User: The target is the bacterial [ribosomal protein bS18]-alanine N-acetyltransferase: MRQIRKIEIKDKSTVLSLEHKIFKDPWSETLIKEQLTNECSINLYYLKDNMVCGYALSHNYLDFMEIQRIGVLREFRGENIGTKLLEYIESLCCELGIKKISLEVRESNENAIKTYNNFGFKVDSVRKKYYKKCPEDAILMSKSLS
The starting design is a 67-residue minibinder: QVNFNKLSIDEKLEAIIRAIQNEANALARIQADAGDIDPDQLSRQEERSGEVRERLAARAERVLAQQ

In silico complex, binder last:
Amino acid sequence: MRQIRKIEIKDKSTVLSLEHKIFKDPWSETLIKEQLTNECSINLYYLKDNMVCGYALSHNYLDFMEIQRIGVLREFRGENIGTKLLEYIESLCCELGIKKISLEVRESNENAIKTYNNFGFKVDSVRKKYYKKCPEDAILMSKSLS
Amino acid sequence: QVNFNKLSIDEKLEAIIRAIQNEANALARIQADAGDIDPDQLSRQEERSGEVRERLAARAERVLAQQ
């Protein structure tokens, strides 16, 4: 059984654990706490048979929805979980009257860029040397919703 | 939290402004406390927050002028 559910503040330790499993550069506990208590945030789990397989963290900025983070556990990659989370976010935007979804992605992340292109995102701009720790350009992408 | 969708437009704008401020405060706290700050996260937040604040301020001015 596959479901998408809201993340609650009580889930902070679960989200932090997923961050450390998925990303080499996980967000801090303080930043995760701020995201989960943030009044404009929309934070979602993807569940398969009651197991959390991935998540998406986003902000509703009225004019656009900004995706802050999408993560999928390695053992569940290849099951279109990232795409399913994007589909759910798009459906929420339609309900809320939000006409644009935007995100930033590392230029080297070819798989993510391909996924976003296939989902209908277009490149808006390139920000040179946006990432400082491991210097790299950022690709800014957005999808206009009718 | 409170159901954001049920808020008035003014309340939504205020909530977004508070959320941006709280995120900025959290990043400042991390920087002050541990020195364990990802410079990429700080730089990204500062640039994005500036853009979002500017857009929200312009939107808030338009909404208030239409009252």
């Amino acid at each position: 059984m596959r479901q998408i559910r809201k993340i609650e503040i009580k889930d902070k330790s679960t989200v932090l654990s997923l961050e450390h499993k998925i990303f080499k550069d996980p967000w801090s506990e303080t930043l995760i706490k701020e995201q989960l208590t943030n009044e404009c945030s929309i934070n979602l789990y993807y569940l398969k048979d009651n197991m959390v397989c991935g998540y998406a963290l986003s902000h509703n900025y009225l004019d656009f929805m900004e995706i802050q983070r999408i993560g999928v556990l390695r053992e569940f990659r290849g099951e279109n979980i990232g795409t399913k989370l994007l589909e759910y976010i798009e459906s929420l935007c339609c309900e809320l009257g939000i006409k644009k979804i935007s995100l930033e992605v590392r230029e080297s992340n070819e798989n993510a860029i391909k996924t976003y292109n296939n989902f209908g995102f277009k490149v808006d701009s390139v920000r040179k040397k946006y990432y400082k720790k491991c210097p790299e350009d950022a690709i800014l992408m957005s999808k206009s919703l009718s | 939290q409170v159901n954001f969708n049920k808020l008035s437009i003014d309340e939504k704008l205020e909530a977004i402004i508070r959320a941006i401020q709280n995120e900025a405060n959290a990043l400042a706290r991390i920087q002050a406390d541990a020195g364990d700050i990802d410079p990429d996260q700080l730089s990204r937040q500062e640039e994005r927050s500036g853009e979002v604040r500017e857009r929200l301020a312009a939107r808030a001015e338009r909404v208030l002028a239409q009252q």
What is the site like?

Expert: It spans helices, strands and loops of the target, mixing acidic residues (Glu34, Glu104), basic ones (Arg127, Lys133) and hydrophobic ones (Leu31, Tyr61, Leu62, Tyr130). The binder is mainly two helices and starts without a reliable placement. All structures and binding effects here are computed, not measured, and may be mistaken.

User: What does Q1Y+L13W+I30E do?

Expert: It is predicted to be neutral. The binder gains aromatics at its N-terminus and in helix 1, where an acid also replaces Ile30, but it still finds no dependable position. The starting design remains the baseline, the design to beat.

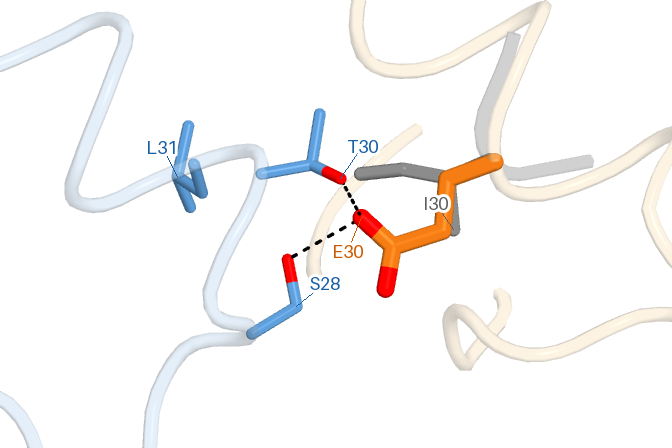
I30E near target Ser28, Thr30 and Leu31, with the old side chain gray, the new one orange and target residues blue. Each close-up shows one of several predicted models, with close polar atoms joined by dashes; a bond that most other predictions lack is treated as absent in the text.

User: And F4M+P39I+D40S?

Expert: That gives a predicted loss. The binder gives up a ring in its opening loop, plus a proline and an acid that commonly favor the start of a helix, here helix 2. Neither design docks reliably, so contacts cannot explain the result.

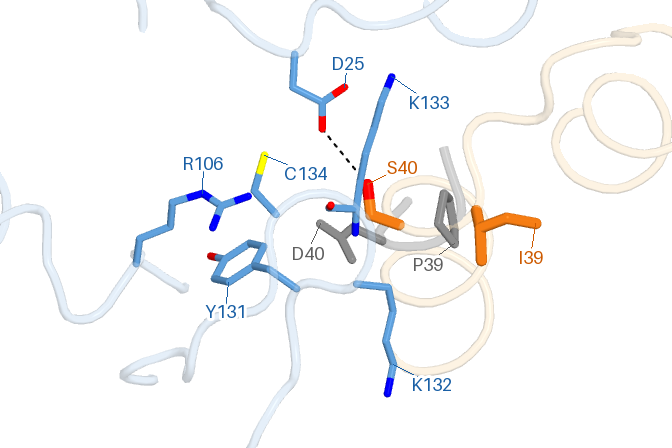
D40S and P39I near target Arg106, Tyr131, Lys132 and Lys133.

User: How does R48N+R55G fare?

Expert: It is predicted to be deleterious. Two arginines in binder helix 2 become residues less inclined to form helices, which may matter, though the placement stays uncertain.

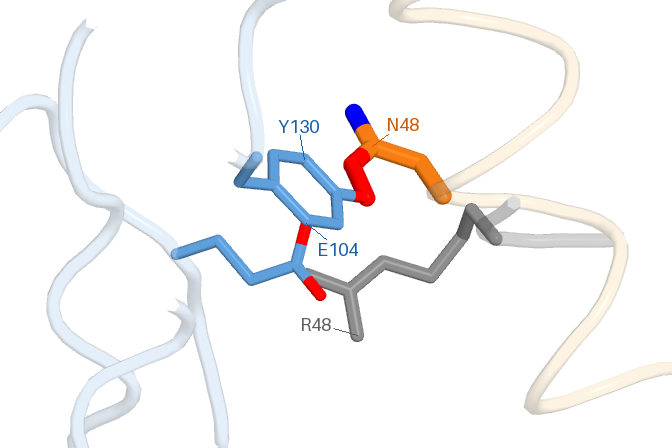
R48N near target Glu104 and Tyr130, with the old binder laid onto the new pose.

User: What about I9V+E23H+R29M?

Expert: The result is a predicted loss. Binder helix 1 gets a smaller hydrophobic residue and loses two charges, with no trustworthy interface to show why that hurts.

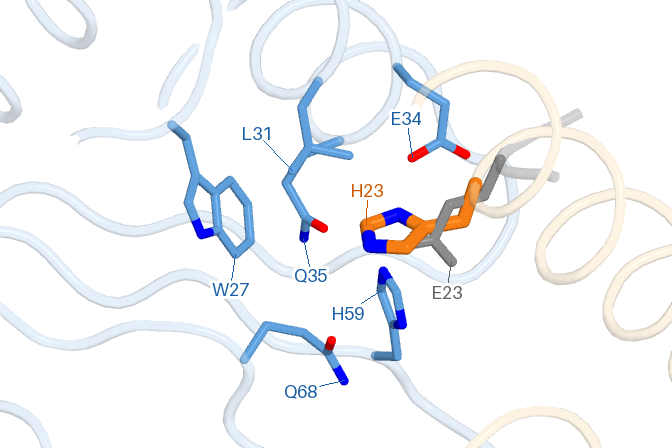
E23H near target Trp27, Leu31, Glu34 and His59.

User: What comes of L13Y+S43D+E51R?

Expert: This variant is predicted to be neutral. A ring in binder helix 1, with a new acid and a charge reversal in helix 2, leaves the docking unresolved. The baseline is still the starting design.

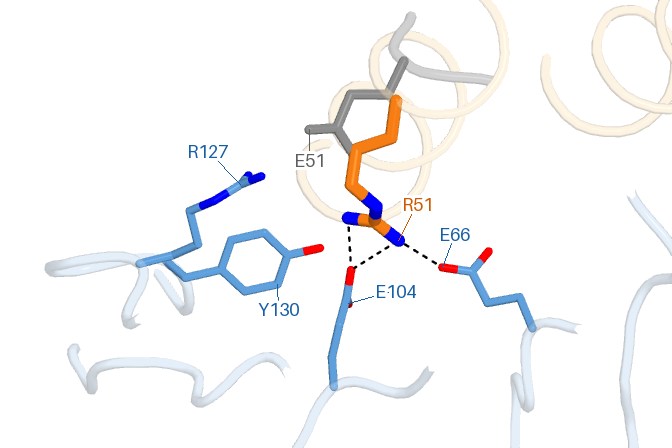
E51R near target Glu66, Glu104, Arg127 and Tyr130.

User: And Q45Y+E47F+R59F?

Expert: It brings a predicted gain and becomes the baseline. Three polar residues in binder helix 2 turn aromatic, and a credible pose appears. Binder Phe47 lies against target Arg127, Tyr130 and Leu140, and binder Phe59 against target Leu62, while binder Tyr45 makes no consistent contact. The rings plausibly anchor the helix by covering nonpolar surface, although no mutation is tested alone.

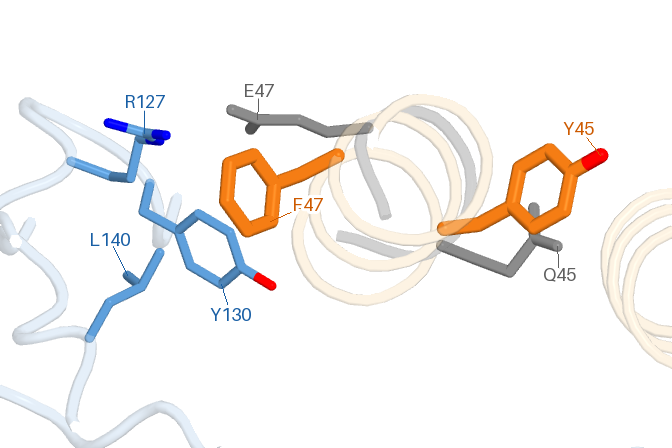
E47F and Q45Y, with target Arg127, Tyr130 and Leu140.

User: What does N22K+R55F do to that baseline?

Expert: It causes a large predicted loss. Binder Asn22, in helix 1, only grazes target Glu34, and binder Arg55 rests on target Phe64 near the like-charged Lys100. Lysine and phenylalanine look compatible with those neighbors, yet the pose becomes unreliable, a result these contacts do not explain.

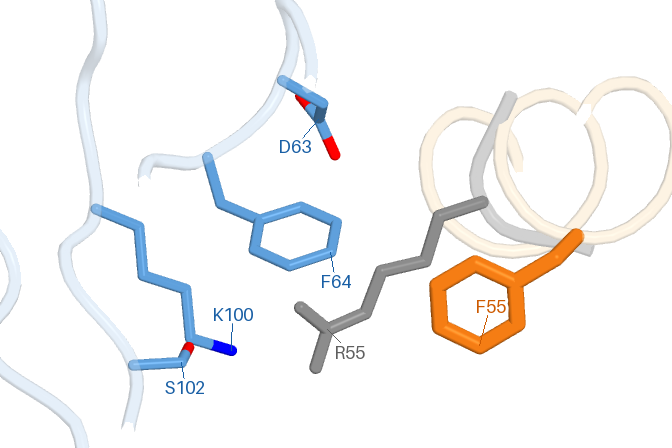
R55F near target Asp63, Phe64 and Lys100, with the variant laid onto the earlier pose.

User: How about L13I+R18L+R48Y?

Expert: It is predicted to be strongly deleterious. In the baseline, binder Leu13 touches target Leu62, binder Arg18 forms a salt bridge with target Glu39, and binder Arg48 pairs with target Glu66 and Glu104. The variant has no clear placement, perhaps because leucine and tyrosine cannot balance those acids.

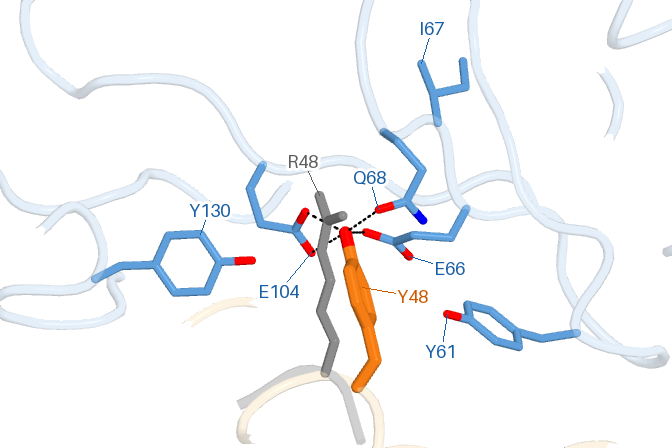
R48Y near target Tyr61, Glu66, Glu104 and Tyr130.

User: And R48N+R55P?

Expert: The predicted loss is large, and the docking turns uncertain. Asparagine lacks the reach and charge that binder Arg48 offers target Glu66 and Glu104. Proline removes the binder arginine lying on target Phe64 and may kink helix 2. Either could be responsible.

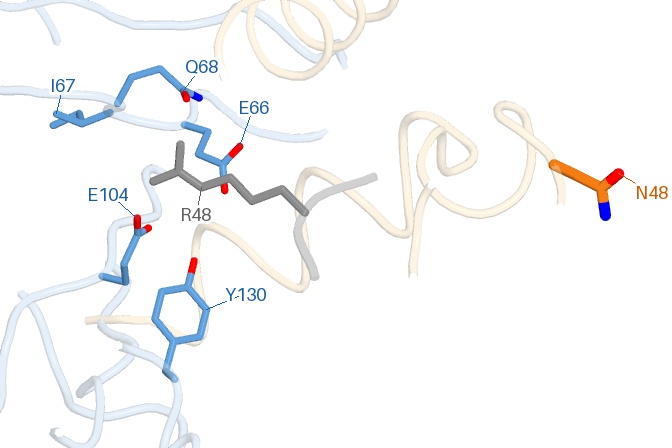
R48N near target Glu66, Gln68 and Glu104, with the variant laid onto the earlier pose.

User: What happens with L13Y+S43A+R55L?

Expert: It is predicted to be neutral, so the baseline stays. Binder Tyr13 keeps the contact with target Leu62. Binder Ala43 gives up serine's hydrogen bond to the backbone of target Tyr130, merely brushing that residue and Lys132. Binder Leu55 meets target Asp63 instead of Phe64 and removes the like charge near Lys100. Elsewhere, binder Phe59 leaves target Leu62 and binder Arg62 loses its salt bridge to target Asp63. These changes may offset each other or simply matter little.

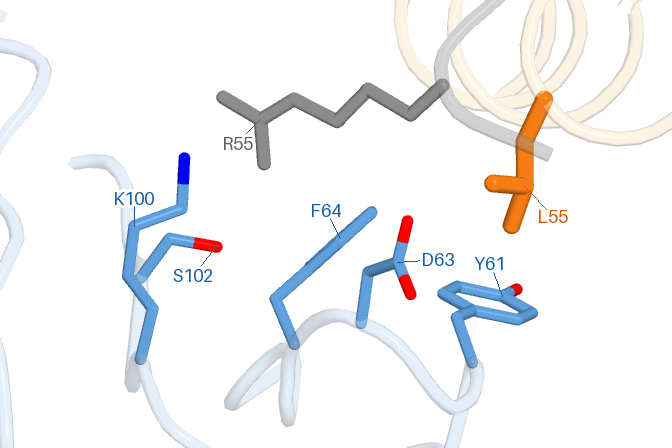
R55L near target Asp63, Phe64 and Lys100.

User: What about R18A+D40K?

Expert: That is a large predicted loss, with no dependable pose. Binder Asp40 sits near the like-charged target Asp25, but pairs with target Arg106, nestles against Tyr131 and Lys133, and hydrogen-bonds to the backbone of Lys132 and Lys133. Lysine probably suits this mostly basic pocket poorly. Alanine also removes the binder's salt bridge to target Glu39.

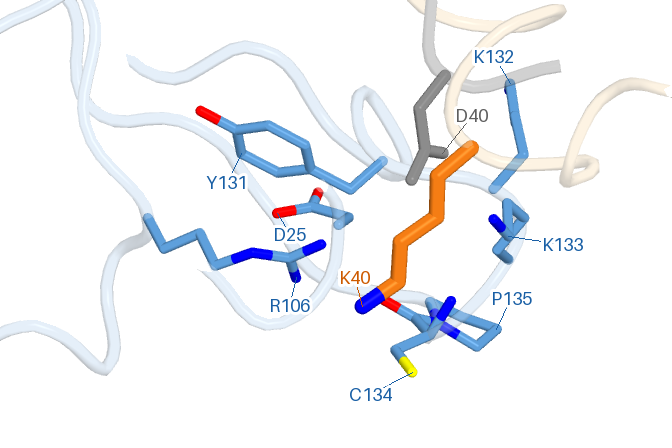
D40K near target Asp25, Arg106, Lys132 and Lys133, with the variant laid onto the earlier pose.

User: And D40E+R48Q?

Expert: It is predicted to be deleterious, and the placement becomes doubtful. Binder Glu40 keeps the charge, but its extra carbon may misalign the hydrogen bonds to the target backbone. Binder Gln48 cannot form salt bridges with target Glu66 and Glu104, so the cause is ambiguous.

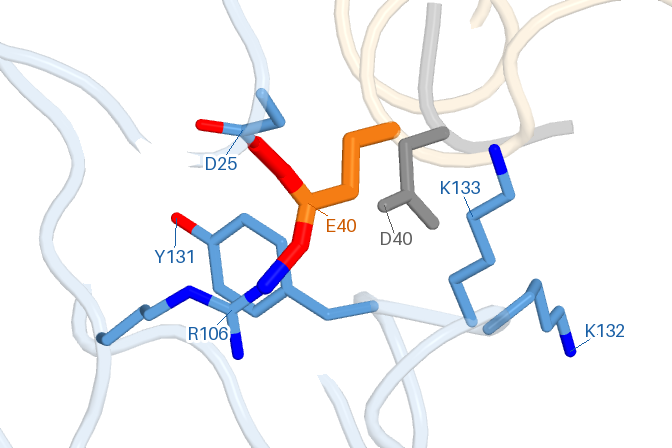
D40E near target Arg106, Tyr131, Lys132 and Lys133.

User: How does K12L+D40Q do?

Expert: It gives a large predicted loss and no reliable docking. Binder Lys12, in helix 1, leans on target Leu62, which leucine could seemingly also do. Binder Gln40 is longer than aspartate and has no charge for target Arg106. Every replacement of binder Asp40 so far accompanies a predicted loss, suggesting a preference for a short acid, though other mutations always come along.

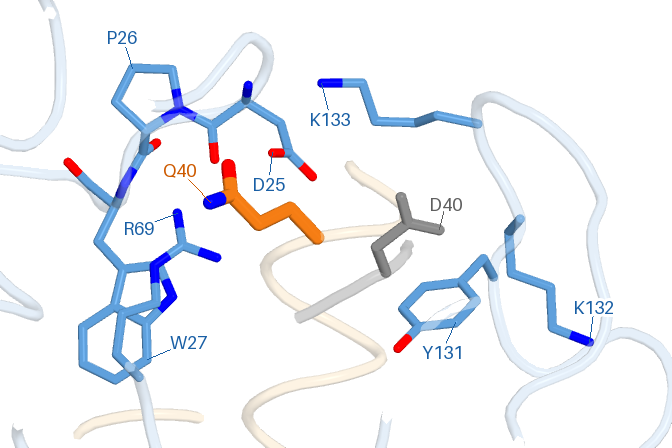
D40Q near target Asp25, Tyr131 and Lys133, with the variant laid onto the earlier pose.

User: What is the effect of R29H+S43I?

Expert: A predicted loss follows, leaving the pose unsettled. Binder Arg29 lies along target Thr30, which histidine may not reach. Binder Ser43's hydrogen bond to target Tyr130 also goes, but the alanine variant tolerates that, so isoleucine's branched bulk is a likelier problem at that position.

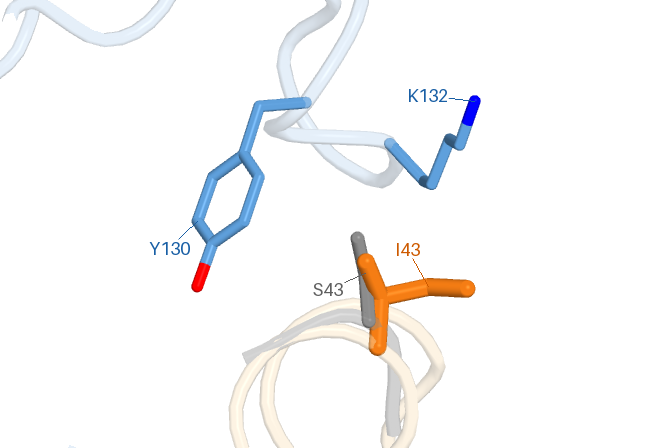
S43I near target Tyr130 and Lys132.

User: And L13M+E23Q+L56D?

Expert: This one is predicted to be strongly deleterious, with no convincing placement. Binder Leu13 contacts target Leu62, while binder Glu23 only skims target His59 and binder Leu56 skims target Tyr61 and Leu62. Such light contacts explain little, though aspartate at 56 puts a charge beside hydrophobic surface and could unsettle the binder's fold.

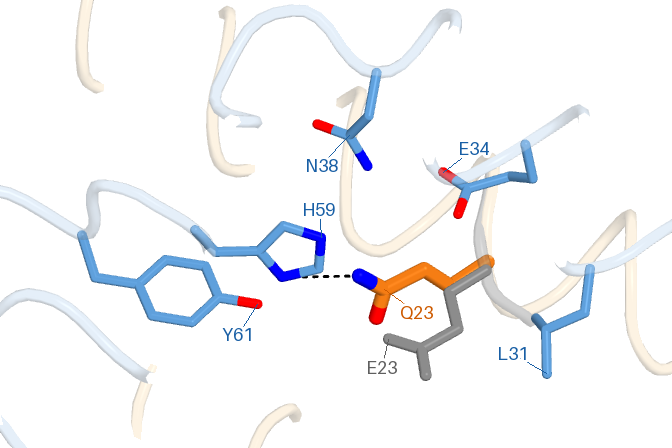
E23Q near target Glu34, His59 and Tyr61.

User: What about R18H+E23G?

Expert: The outcome is a predicted loss, and the docking is again unclear. Histidine, usually uncharged, is a poor substitute in binder Arg18's salt bridge with target Glu39. Glycine removes only a faint contact with target His59, but may loosen binder helix 1.

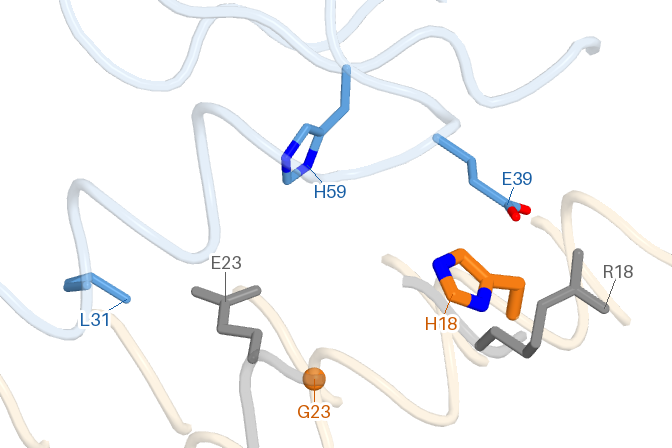
E23G and R18H near target Leu31, Glu39 and His59, with the variant laid onto the earlier pose.

User: How does A19V+R44L fare?

Expert: It yields a large predicted gain and becomes the baseline. In helix 1, binder Ala19 hardly reaches target Asn38 and Cys40, whereas Val19 fits against target Cys40, Tyr61 and Leu62. In helix 2, binder Arg44 lies on target Trp27, hydrogen-bonds to the Gln68 backbone and pairs with Glu104; Leu44 trades all this for contact with target Tyr130.

The pose shifts too. Binder Asn3 now touches target Leu96 and hydrogen-bonds to the Glu95 backbone, and binder Phe4 forms a backbone hydrogen bond with target Leu96. Binder Phe4, Asn5 and Lys12 leave target Asn60, Leu96 and Leu62, respectively. Better hydrophobic fit plausibly outweighs the lost polar bonds, but the two mutations cannot be separated.

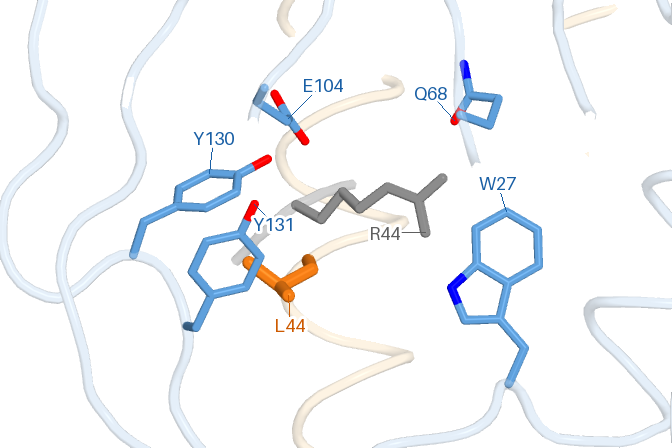
R44L near target Trp27, Gln68, Glu104 and Tyr130.

User: And D36E+L44R+A60L?

Expert: It is predicted to be strongly deleterious, and the pose is no longer dependable. Binder Asp36 just brushes target Ser28 and Thr30, and binder Ala60 has no lasting target contact. Restoring arginine at 44 removes the binder leucine from target Tyr130, which may hurt in the shifted pose, though added bulk at 60 could also contribute.

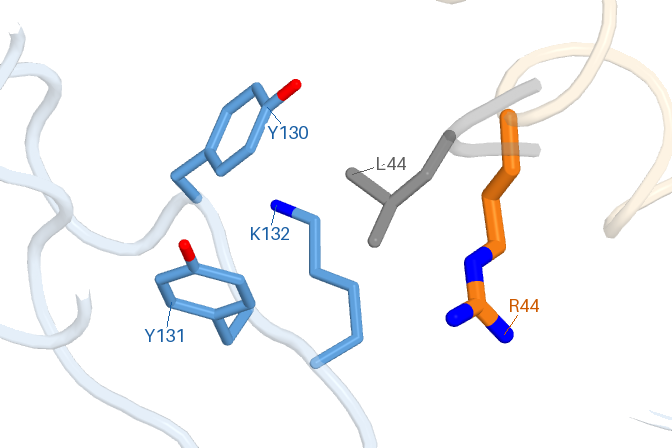
L44R near target Tyr130, Tyr131 and Lys132, with the variant laid onto the earlier pose.

User: What does D36E+S43E do?

Expert: It is predicted to be neutral and is not carried forward. Binder Glu36 grazes target Ser28 and Thr30, as aspartate does. Binder Ser43 has no stable contact in this pose, and Glu43 only just reaches target Lys132. Since D36E is tolerated here, L44R or A60L more likely explains the previous predicted loss.

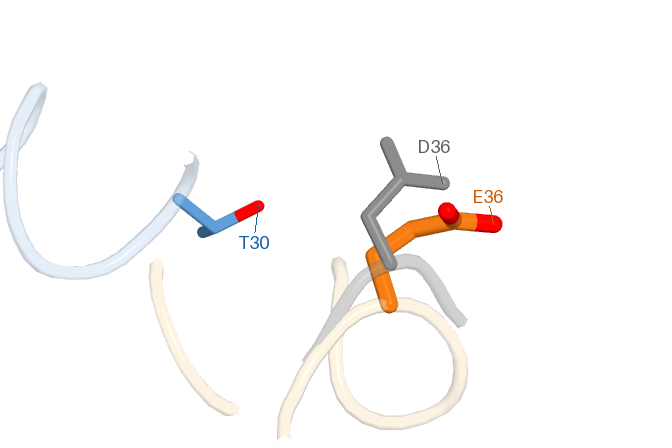
D36E near target Thr30.

User: Which design is best overall?

Expert: The one carrying A19V+R44L+Q45Y+E47F+R59F, a large predicted gain over the start with a confidently modelled interface: QVNFNKLSIDEKLEAIIRVIQNEANALARIQADAGDIDPDQLSLYEFRSGEVRERLAAFAERVLAQQ

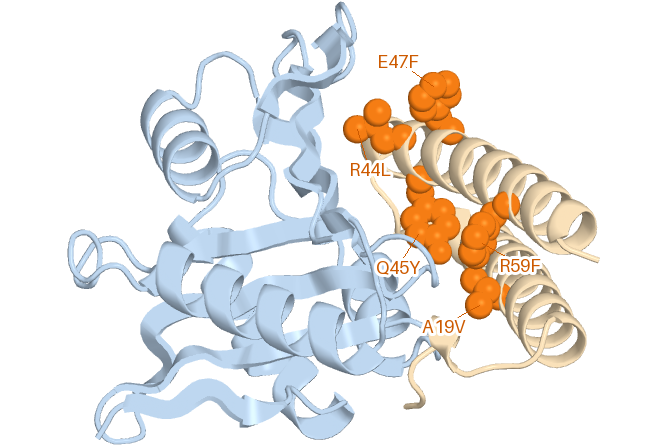
The final complex, with the target pale blue, the binder pale orange and side chains that differ from the start as orange spheres.

User: What does this target want from a binder?

Expert: The predictions favor hydrophobic contacts from both helices. That means a compact nonpolar residue at binder 19 for target Cys40, Tyr61 and Leu62, and leucine at 44 with a ring at 47 for target Tyr130. In the final pose, binder Tyr45, Ile30 and Ile37 cover target Leu31, binder Val52 and Leu56 meet target Tyr61, and binder Phe59 rests on target Asp63.

Around these, the predictions favor a short acid at binder 40, against target Lys132 and Lys133, and arginine at 48, for target Glu104 and Tyr130. Binder Arg29, Asp38, Glu51 and Arg62 add salt bridges to target Glu34, Lys133, Arg127 and Asp63, respectively, while binder residues 3 to 5 hydrogen-bond to the backbone of target Glu95 to Gly97.

The predictions disfavor replacing binder Asp40 or Arg48, putting glycine or proline within the helices, and placing an acid at 56. Because mutations always come in groups, each single-position preference remains an inference.